# Antibody Fv design against a phage protein

Target phage protein: MKIKIEKEMNLPELIQWAWDNPKLSGNKRFYSNDVERNCCVTFDVDSILCNVTGYVSINDKFTVQEEI

Starting Fv, with heavy (H:) and light (L:) chains each numbered sequentially: VH: EVQLLESGGGLVQPGGSLRLSCAASGFTFSDYSMAWVRQAPGKGLEWVSLLKAVTGSTYYADSVKGRFTISRDNSKNTLFLQMNRLRVEDTAVYFCVRLARYSPGVADLWGRGTLVTVSS VL: DIQMTQSPSTLSASVGDRVTMTCRASQTIYGLLAWYQQKPGKAPKLLIYQASKLQSGIPSRFSGSGSGTEFTLTISSLQPDDVATYYCQQNFQPATFGLGTKVEIK

Structure prediction before any mutation:
Amino acid sequence: MKIKIEKEMNLPELIQWAWDNPKLSGNKRFYSNDVERNCCVTFDVDSILCNVTGYVSINDKFTVQEEI
Amino acid sequence: EVQLLESGGGLVQPGGSLRLSCAASGFTFSDYSMAWVRQAPGKGLEWVSLLKAVTGSTYYADSVKGRFTISRDNSKNTLFLQMNRLRVEDTAVYFCVRLARYSPGVADLWGRGTLVTVSS
Amino acid sequence: DIQMTQSPSTLSASVGDRVTMTCRASQTIYGLLAWYQQKPGKAPKLLIYQASKLQSGIPSRFSGSGSGTEFTLTISSLQPDDVATYYCQQNFQPATFGLGTKVEIK
């Protein structure tokens, strides 16, 4: 049985995680946990290029899922 | 021993072509994104190209787009840079670099470099 | 395109001095900055990544700080072995180096 856990990350942590996890991050959208920011972070298919749409604060957090 | 070793540099006329090679040893080459960084004589460092390990996606500096092609052969543990339509301003030492897996875009292993001279 | 500005271009100091150099980005790179040391005729060597994380094997007299657009590399007590050119590199988007700070001993 696979168990999924959630991790909360700031932007530098998210970028580092995306480099390590291209299958989970490529062509995926990651939204700030603060829903009123309308902020989206995306990565290209192999997570080389990071694109930010909207405003990202240093304190913004993003939630990602991992399997155990 | 973990190392990168560049070859294929030399003297070439403007408009010519050169192919650089980088032999990797001592680590699982196919697991790592690779890049080329160059340094003109007496100048600073310039990022030239990037090749991501898994999908083969590439990035090129604007100064080399359309002229340079990065590629790899994982069966030979070798990274390549095909340089076409060379210009005098491409004269530099070209470093092969391995990108760290613990931080995006960070070069944690460098080769010794190979000199490319473009002149008439 | 993110421009990286290093200052000063050349820095002269005595052995034992505290040395500080700066790197400024044209837009926020958050904390995605690396510092490299290059001695004449040699390849660069990674010192610091993510602004403040010391690479394995680098002496603790090297430290980095900063976030957003302003970053600092500090050598707490300059040694003769530290004569080199120091480059910053942003890795928020591929990927730009500063022009370097050359460190010399008086």

All structures and binding effects here are computed, not measured.

## Step 1: H:S57T, L:Y30I, L:Q93V

Together, these mutations tighten the predicted hold on the target. The starting Fv has no reliable placement, but this variant does. In CDR-L1, L:Ile30 lies against target Leu11, Val52, Val56, Ser57 and Ile58 (target residues carry no prefix). L:Val93 in CDR-L3 meets Ile48 and Leu49, and H:Thr57 in CDR-H2 meets Asp46. The aliphatic side chains plausibly suit these largely nonpolar patches, though no mutation is tested alone. This becomes the working design.

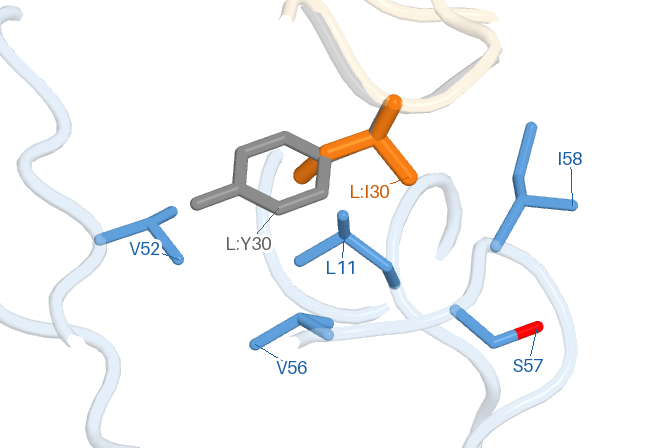
L:Y30I near Leu11, Val52 and Ile58, with the old binder overlaid on the new pose (old side chain gray, new orange, target blue). Throughout, dashed lines are the polar contacts of just the one model drawn; the text counts only contacts that most of the models share.

## Step 2: H:K52R, L:I30Y, L:V93R

With these mutations, the Fv is predicted to bind worse. In the working design, H:Lys52 hydrogen-bonds to the backbone of Trp19 and Asp46 and rests against Trp19 and Ile48. Arginine keeps the charge but changes the geometry, while L:Arg93 brings charge to a hydrophobic contact. Either could hurt, but the variant's placement is too uncertain to tell.

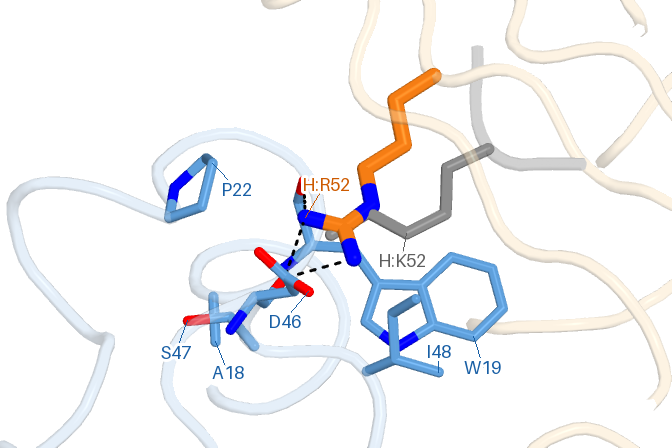
H:K52R near Trp19, Asp46 and Ile48.

## Step 3: H:K52Y, H:V54N, H:R101S

Versus the working design, this variant is modelled as the weaker binder, and its pose is unresolved. Tyrosine replaces the flexible H:Lys52 with a rigid ring that may fit poorly beside Trp19. H:Val54, which contacts Asp20, turns polar. H:Arg101 in CDR-H3 only grazes Gln16 and Asp20, leaving little direct contact to lose.

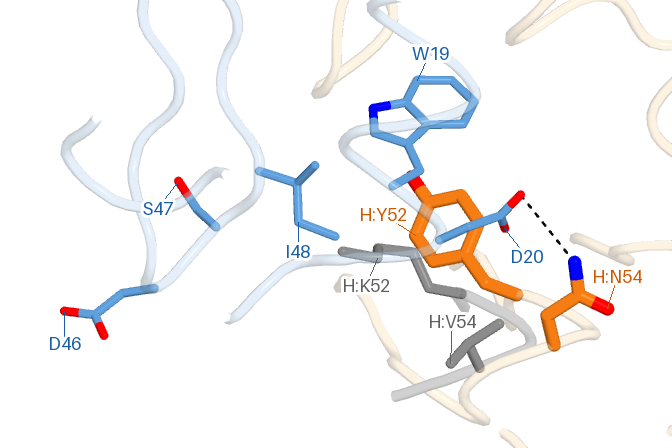
H:K52Y and H:V54N near Trp19, Asp20 and Asp46.

## Step 4: H:V54G, L:L32N, L:V93T

The predicted hold with these mutations is far looser, with no dependable pose. Glycine removes the side chain against Asp20. Asparagine replaces the leucine on Pro12, and threonine puts a hydroxyl where valine meets Ile48 and Leu49. The combined loss of nonpolar surface is a likely cause.

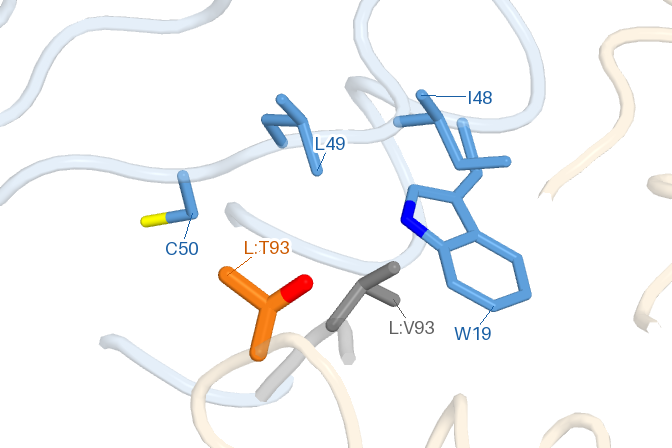
L:V93T near Ile48 and Leu49, overlaid on the working design's pose.

## Step 5: H:P104V, H:G105A, L:I30K

Given these mutations, the Fv is expected to bind far worse and has no clear placement. H:Pro104 sits on the target helix at Pro12 and Ile15, with H:Gly105 skimming Trp19. Replacing both may reshape CDR-H3, while L:Lys30 introduces a charge beside Leu11, Val52 and Ile58.

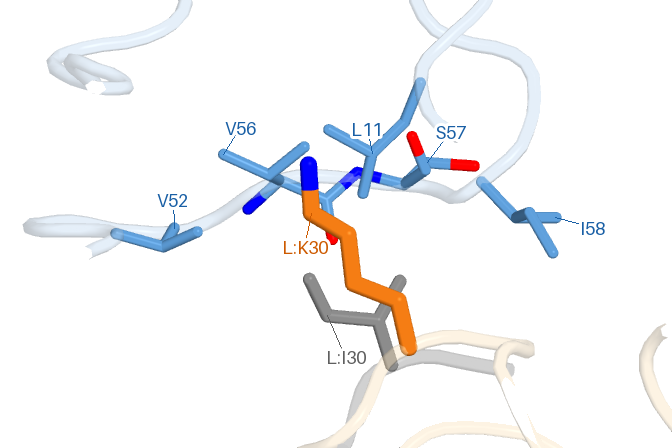
L:I30K near Leu11, Val52 and Ile58, overlaid on the working design's pose.

## Step 6: H:L50K, L:I30L, L:L32S

This variant is predicted to be a far weaker binder than the working design. H:Leu50, against Trp19, becomes charged, and L:Leu32, against Pro12, becomes small and polar. Both could erode hydrophobic packing. L:I30L changes only the branching, but without a trustworthy pose its effect is unknown.

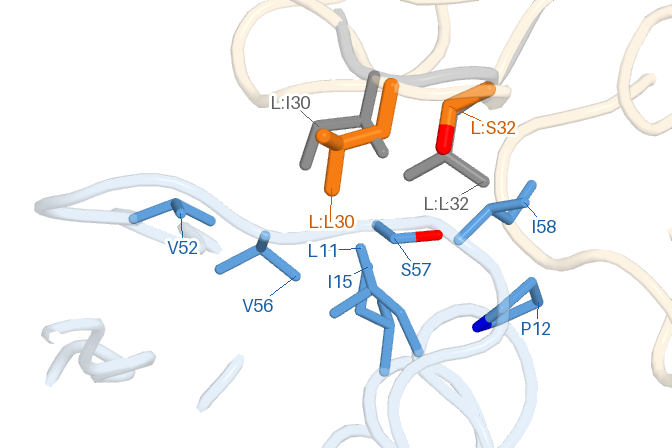
L:I30L and L:L32S near Leu11, Pro12 and Val52, overlaid on the working design's pose.

## Step 7: H:K52R, H:T57S, H:L99S

These mutations greatly loosen the modelled hold and leave the pose uncertain. H:Lys52 and the CDR-H3 residue H:Leu99 both touch Trp19, so the indole may lose support from both loops. H:Thr57, beside Asp46, also gives up its methyl group.

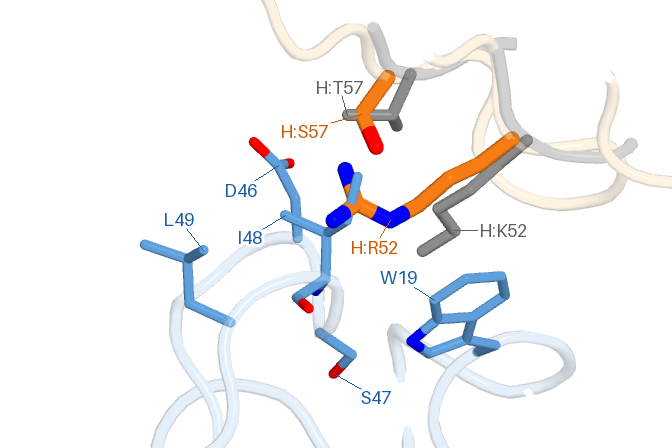
H:K52R and H:T57S near Trp19, Asp46 and Ile48, overlaid on the working design's pose.

## Step 8: H:T55Y, H:R101H, L:Q50M

With this set, the Fv is predicted to bind far worse. Tyrosine may be too bulky where H:Thr55 meets Pro22. L:Gln50 in CDR-L2 contacts Pro12 and Ile58, which methionine might be expected to suit, and H:Arg101 is peripheral. No firm pose emerges, and the old contacts do not explain so large a drop.

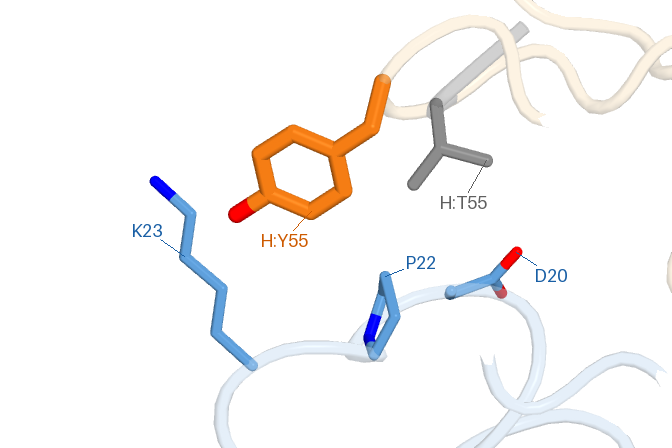
H:T55Y near Asp20, Pro22 and Lys23.

## Step 9: H:L50P, L:I30L, L:F92L

Against the working design, this variant is computed to be weaker, and it cannot be placed reliably. Proline removes the leucine against Trp19 and may strain the strand leading into CDR-H2. L:Phe92 loses the ring that covers Cys50, and position L:30 changes shape. All remain nonpolar, suggesting that hydrophobicity alone is not enough.

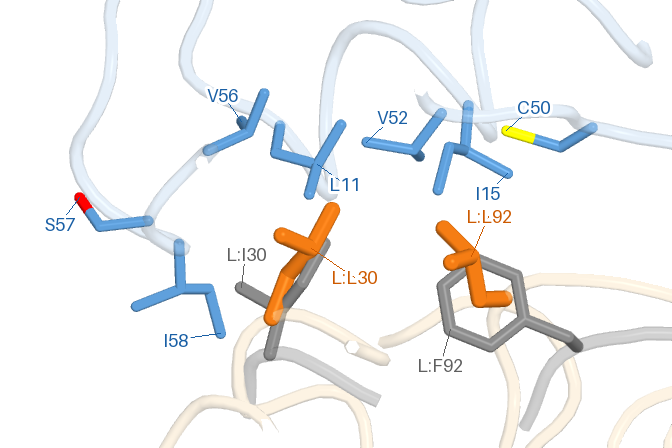
L:I30L and L:F92L near Leu11, Cys50 and Val52.

## Step 10: H:P104I, L:I30Y, L:V93R

The predicted hold after these mutations is looser, and the pose is doubtful. Isoleucine lacks the ring with which H:Pro104 constrains its loop against Pro12 and Ile15. The light-chain pair repeats step 2, so the effect of L:Tyr30 still cannot be separated from that of a charge beside Ile48 and Leu49.

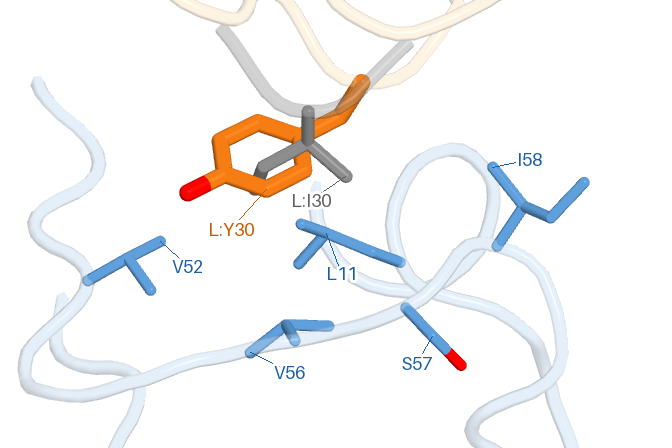
L:I30Y near Leu11, Val52 and Val56.

## Step 11: H:K52V, H:Y59L, H:R101P

Given these mutations, the Fv is predicted to bind better. H:Val52 gives up lysine's backbone hydrogen bonds but still touches Trp19 and Ile48. H:Leu59 keeps tyrosine's contact with Ile48, and H:Pro101 only brushes Gln16.

Nearby, H:Pro104 gains contact with Gln16 and Trp19, while H:Leu50 eases off Trp19 and L:Ile30 leaves Val52. Proline at H:101 may help set CDR-H3 against the helix, though its effect is not isolated. All three mutations enter the working design.

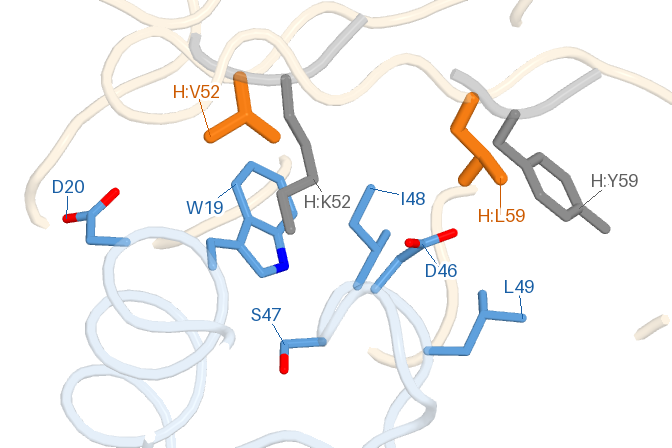
H:K52V and H:Y59L near Trp19, Asp46 and Ile48.

## Step 12: H:V52K, H:P101R, L:G31W

Versus the updated working design, this variant is expected to be far weaker. The heavy-chain mutations restore the earlier lysine and arginine, and a large indole replaces L:Gly31, which lies at the edge of Ile58. Losing the proline might unsettle CDR-H3, but no credible pose is available to identify the cause.

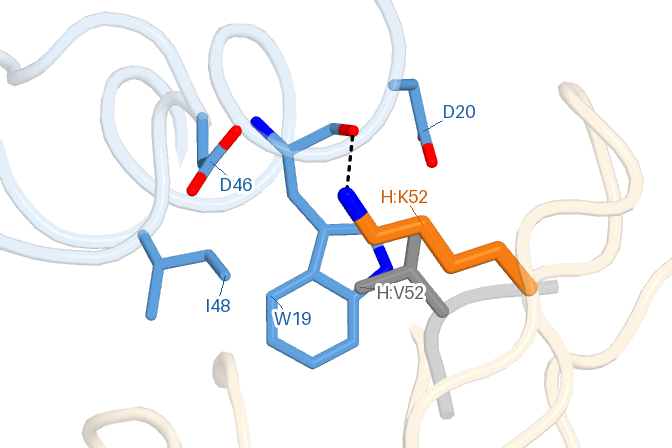
H:V52K near Trp19, Asp46 and Ile48.

## Step 13: H:V52L, H:P104S, L:L32A

These mutations leave the predicted hold far looser and the placement unclear. Serine replaces a proline that now spans Pro12, Ile15, Gln16 and Trp19. Alanine shortens the side chain reaching Pro12 and Ile58. Both probably strip away packing, while leucine adds bulk beside Trp19 and Ile48.

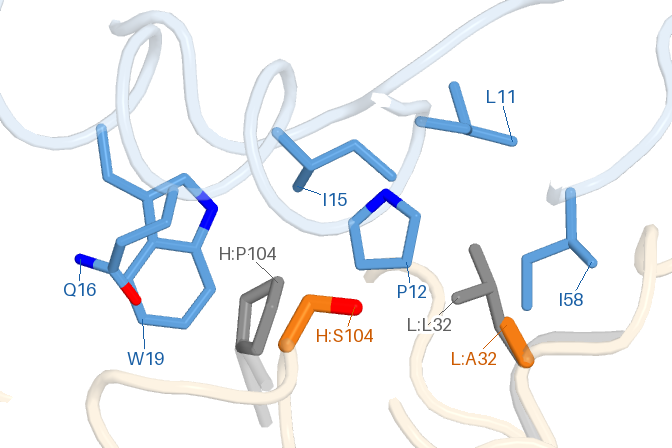
H:P104S and L:L32A near Pro12, Ile15 and Trp19, overlaid on the working design's pose.

## Step 14: H:L50H, L:G31L, L:F92I

With these mutations, the Fv is expected to bind far worse, with no settled pose. Isoleucine may not match the flat face that L:Phe92 presents to Cys50 and Val52. H:Leu50 only lightly touches Trp19 and Ile48, as L:Gly31 does Ile58, so their contacts reveal little about the decline.

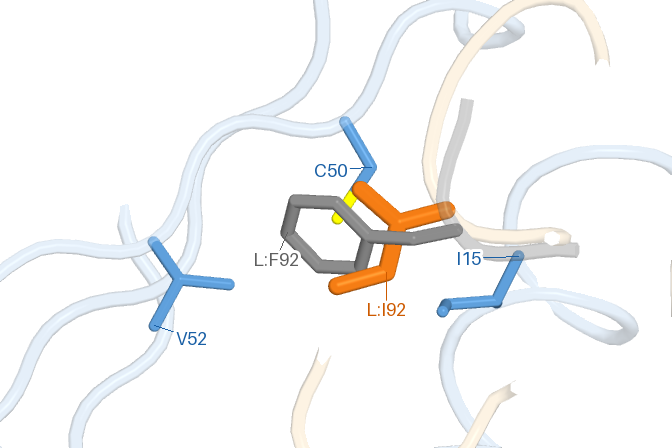
L:F92I near Ile15, Cys50 and Val52.

## Step 15: H:L59Y, H:P104S, H:G105P

This variant is modelled as far weaker than the working design, and its position is uncertain. Tyrosine returns beside Ile48, where it sat in an earlier working design. The likelier problem is CDR-H3: replacing Pro-Gly with Ser-Pro removes the ring on the helix and restricts the backbone beside Trp19.

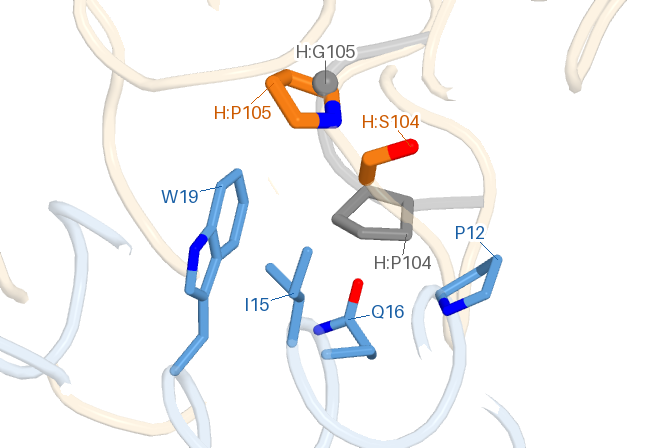
H:P104S and H:G105P near Pro12, Ile15 and Trp19, overlaid on the working design's pose.

## Step 16: H:V52K, L:I30Y, L:G31W

These mutations make the predicted hold far tighter. Where glycine barely reached Ile58, L:Trp31 covers Leu11, Pro12, Val56, Ser57 and Ile58. L:Tyr30 keeps isoleucine's contacts with Leu11 and Val56, cedes Ser57 and Ile58, reaches Val52 and hydrogen-bonds to the Gly54 backbone.

H:Lys52 regains its backbone hydrogen bonds to Trp19 and Asp46. Trp19 also gains a hydrogen bond from H:Ser33 in CDR-H1 and contact with H:Leu50. Contacts lapse between H:Leu99 and Trp19, H:Thr55 and Asp20, and H:Pro104 and Gln16.

Step 12 also contains H:Lys52 and L:Trp31, but with H:Arg101 and L:Ile30. Their benefit therefore seems to depend on H:Pro101, L:Tyr30 or both. All three mutations are kept.

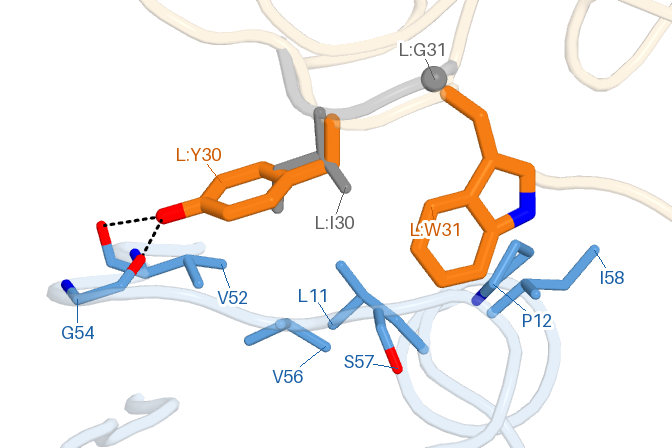
L:I30Y and L:G31W near Leu11, Pro12, Val52, Gly54 and Ile58.

## Final design

The step 16 variant is the best overall, with a confidently modelled interface and far better predicted binding than the start. Its net mutations are H:S57T, H:Y59L, H:R101P, L:G31W and L:Q93V.

Final sequence: VH: EVQLLESGGGLVQPGGSLRLSCAASGFTFSDYSMAWVRQAPGKGLEWVSLLKAVTGTTLYADSVKGRFTISRDNSKNTLFLQMNRLRVEDTAVYFCVRLAPYSPGVADLWGRGTLVTVSS VL: DIQMTQSPSTLSASVGDRVTMTCRASQTIYWLLAWYQQKPGKAPKLLIYQASKLQSGIPSRFSGSGSGTEFTLTISSLQPDDVATYYCQQNFVPATFGLGTKVEIK

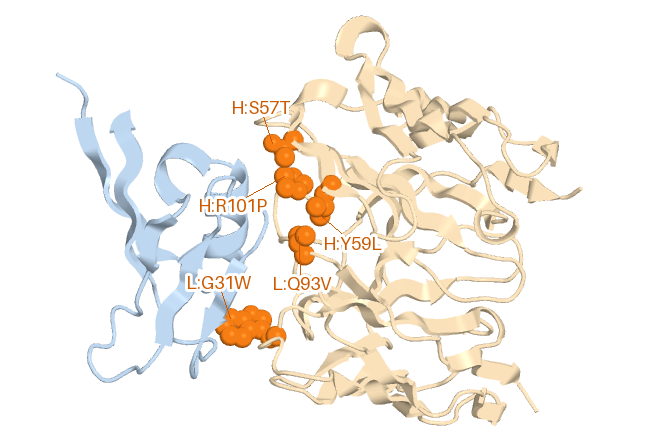
The final complex, with the target pale blue, the binder pale orange and side chains that differ from the start as orange spheres.

## What the predictions favor

The predictions favor broad aromatic cover of the target's Leu11, Pro12, Val52 and Val56–Ile58, supplied by L:Tyr30 and L:Trp31 together. L:Leu32 and L:Gln50 flank Pro12, and L:Phe92 lays its ring over Cys50 and Val52.

Trp19 is best served by packing combined with hydrogen bonds, from H:Ser33, H:Leu50 and H:Lys52. Valine at H:52 also works in one background, so the lysine's bonds appear dispensable there. Compact side chains suit the remaining sites: L:Val93 on Ile48 and Leu49, H:Thr57 on Ile48, H:Val54 on Asp20 and Pro22, and H:Pro104 on Pro12 and Ile15. H:Pro101 may help indirectly, through loop shape.

The predictions argue against replacing H:Pro104, H:Leu50 or L:Phe92, shrinking L:Leu32, making L:93 polar or charged, and placing arginine or tyrosine at H:52. Each was tested only alongside other mutations, so these cautions are tentative, and a residue from a poorly scoring variant can still suit different neighbors.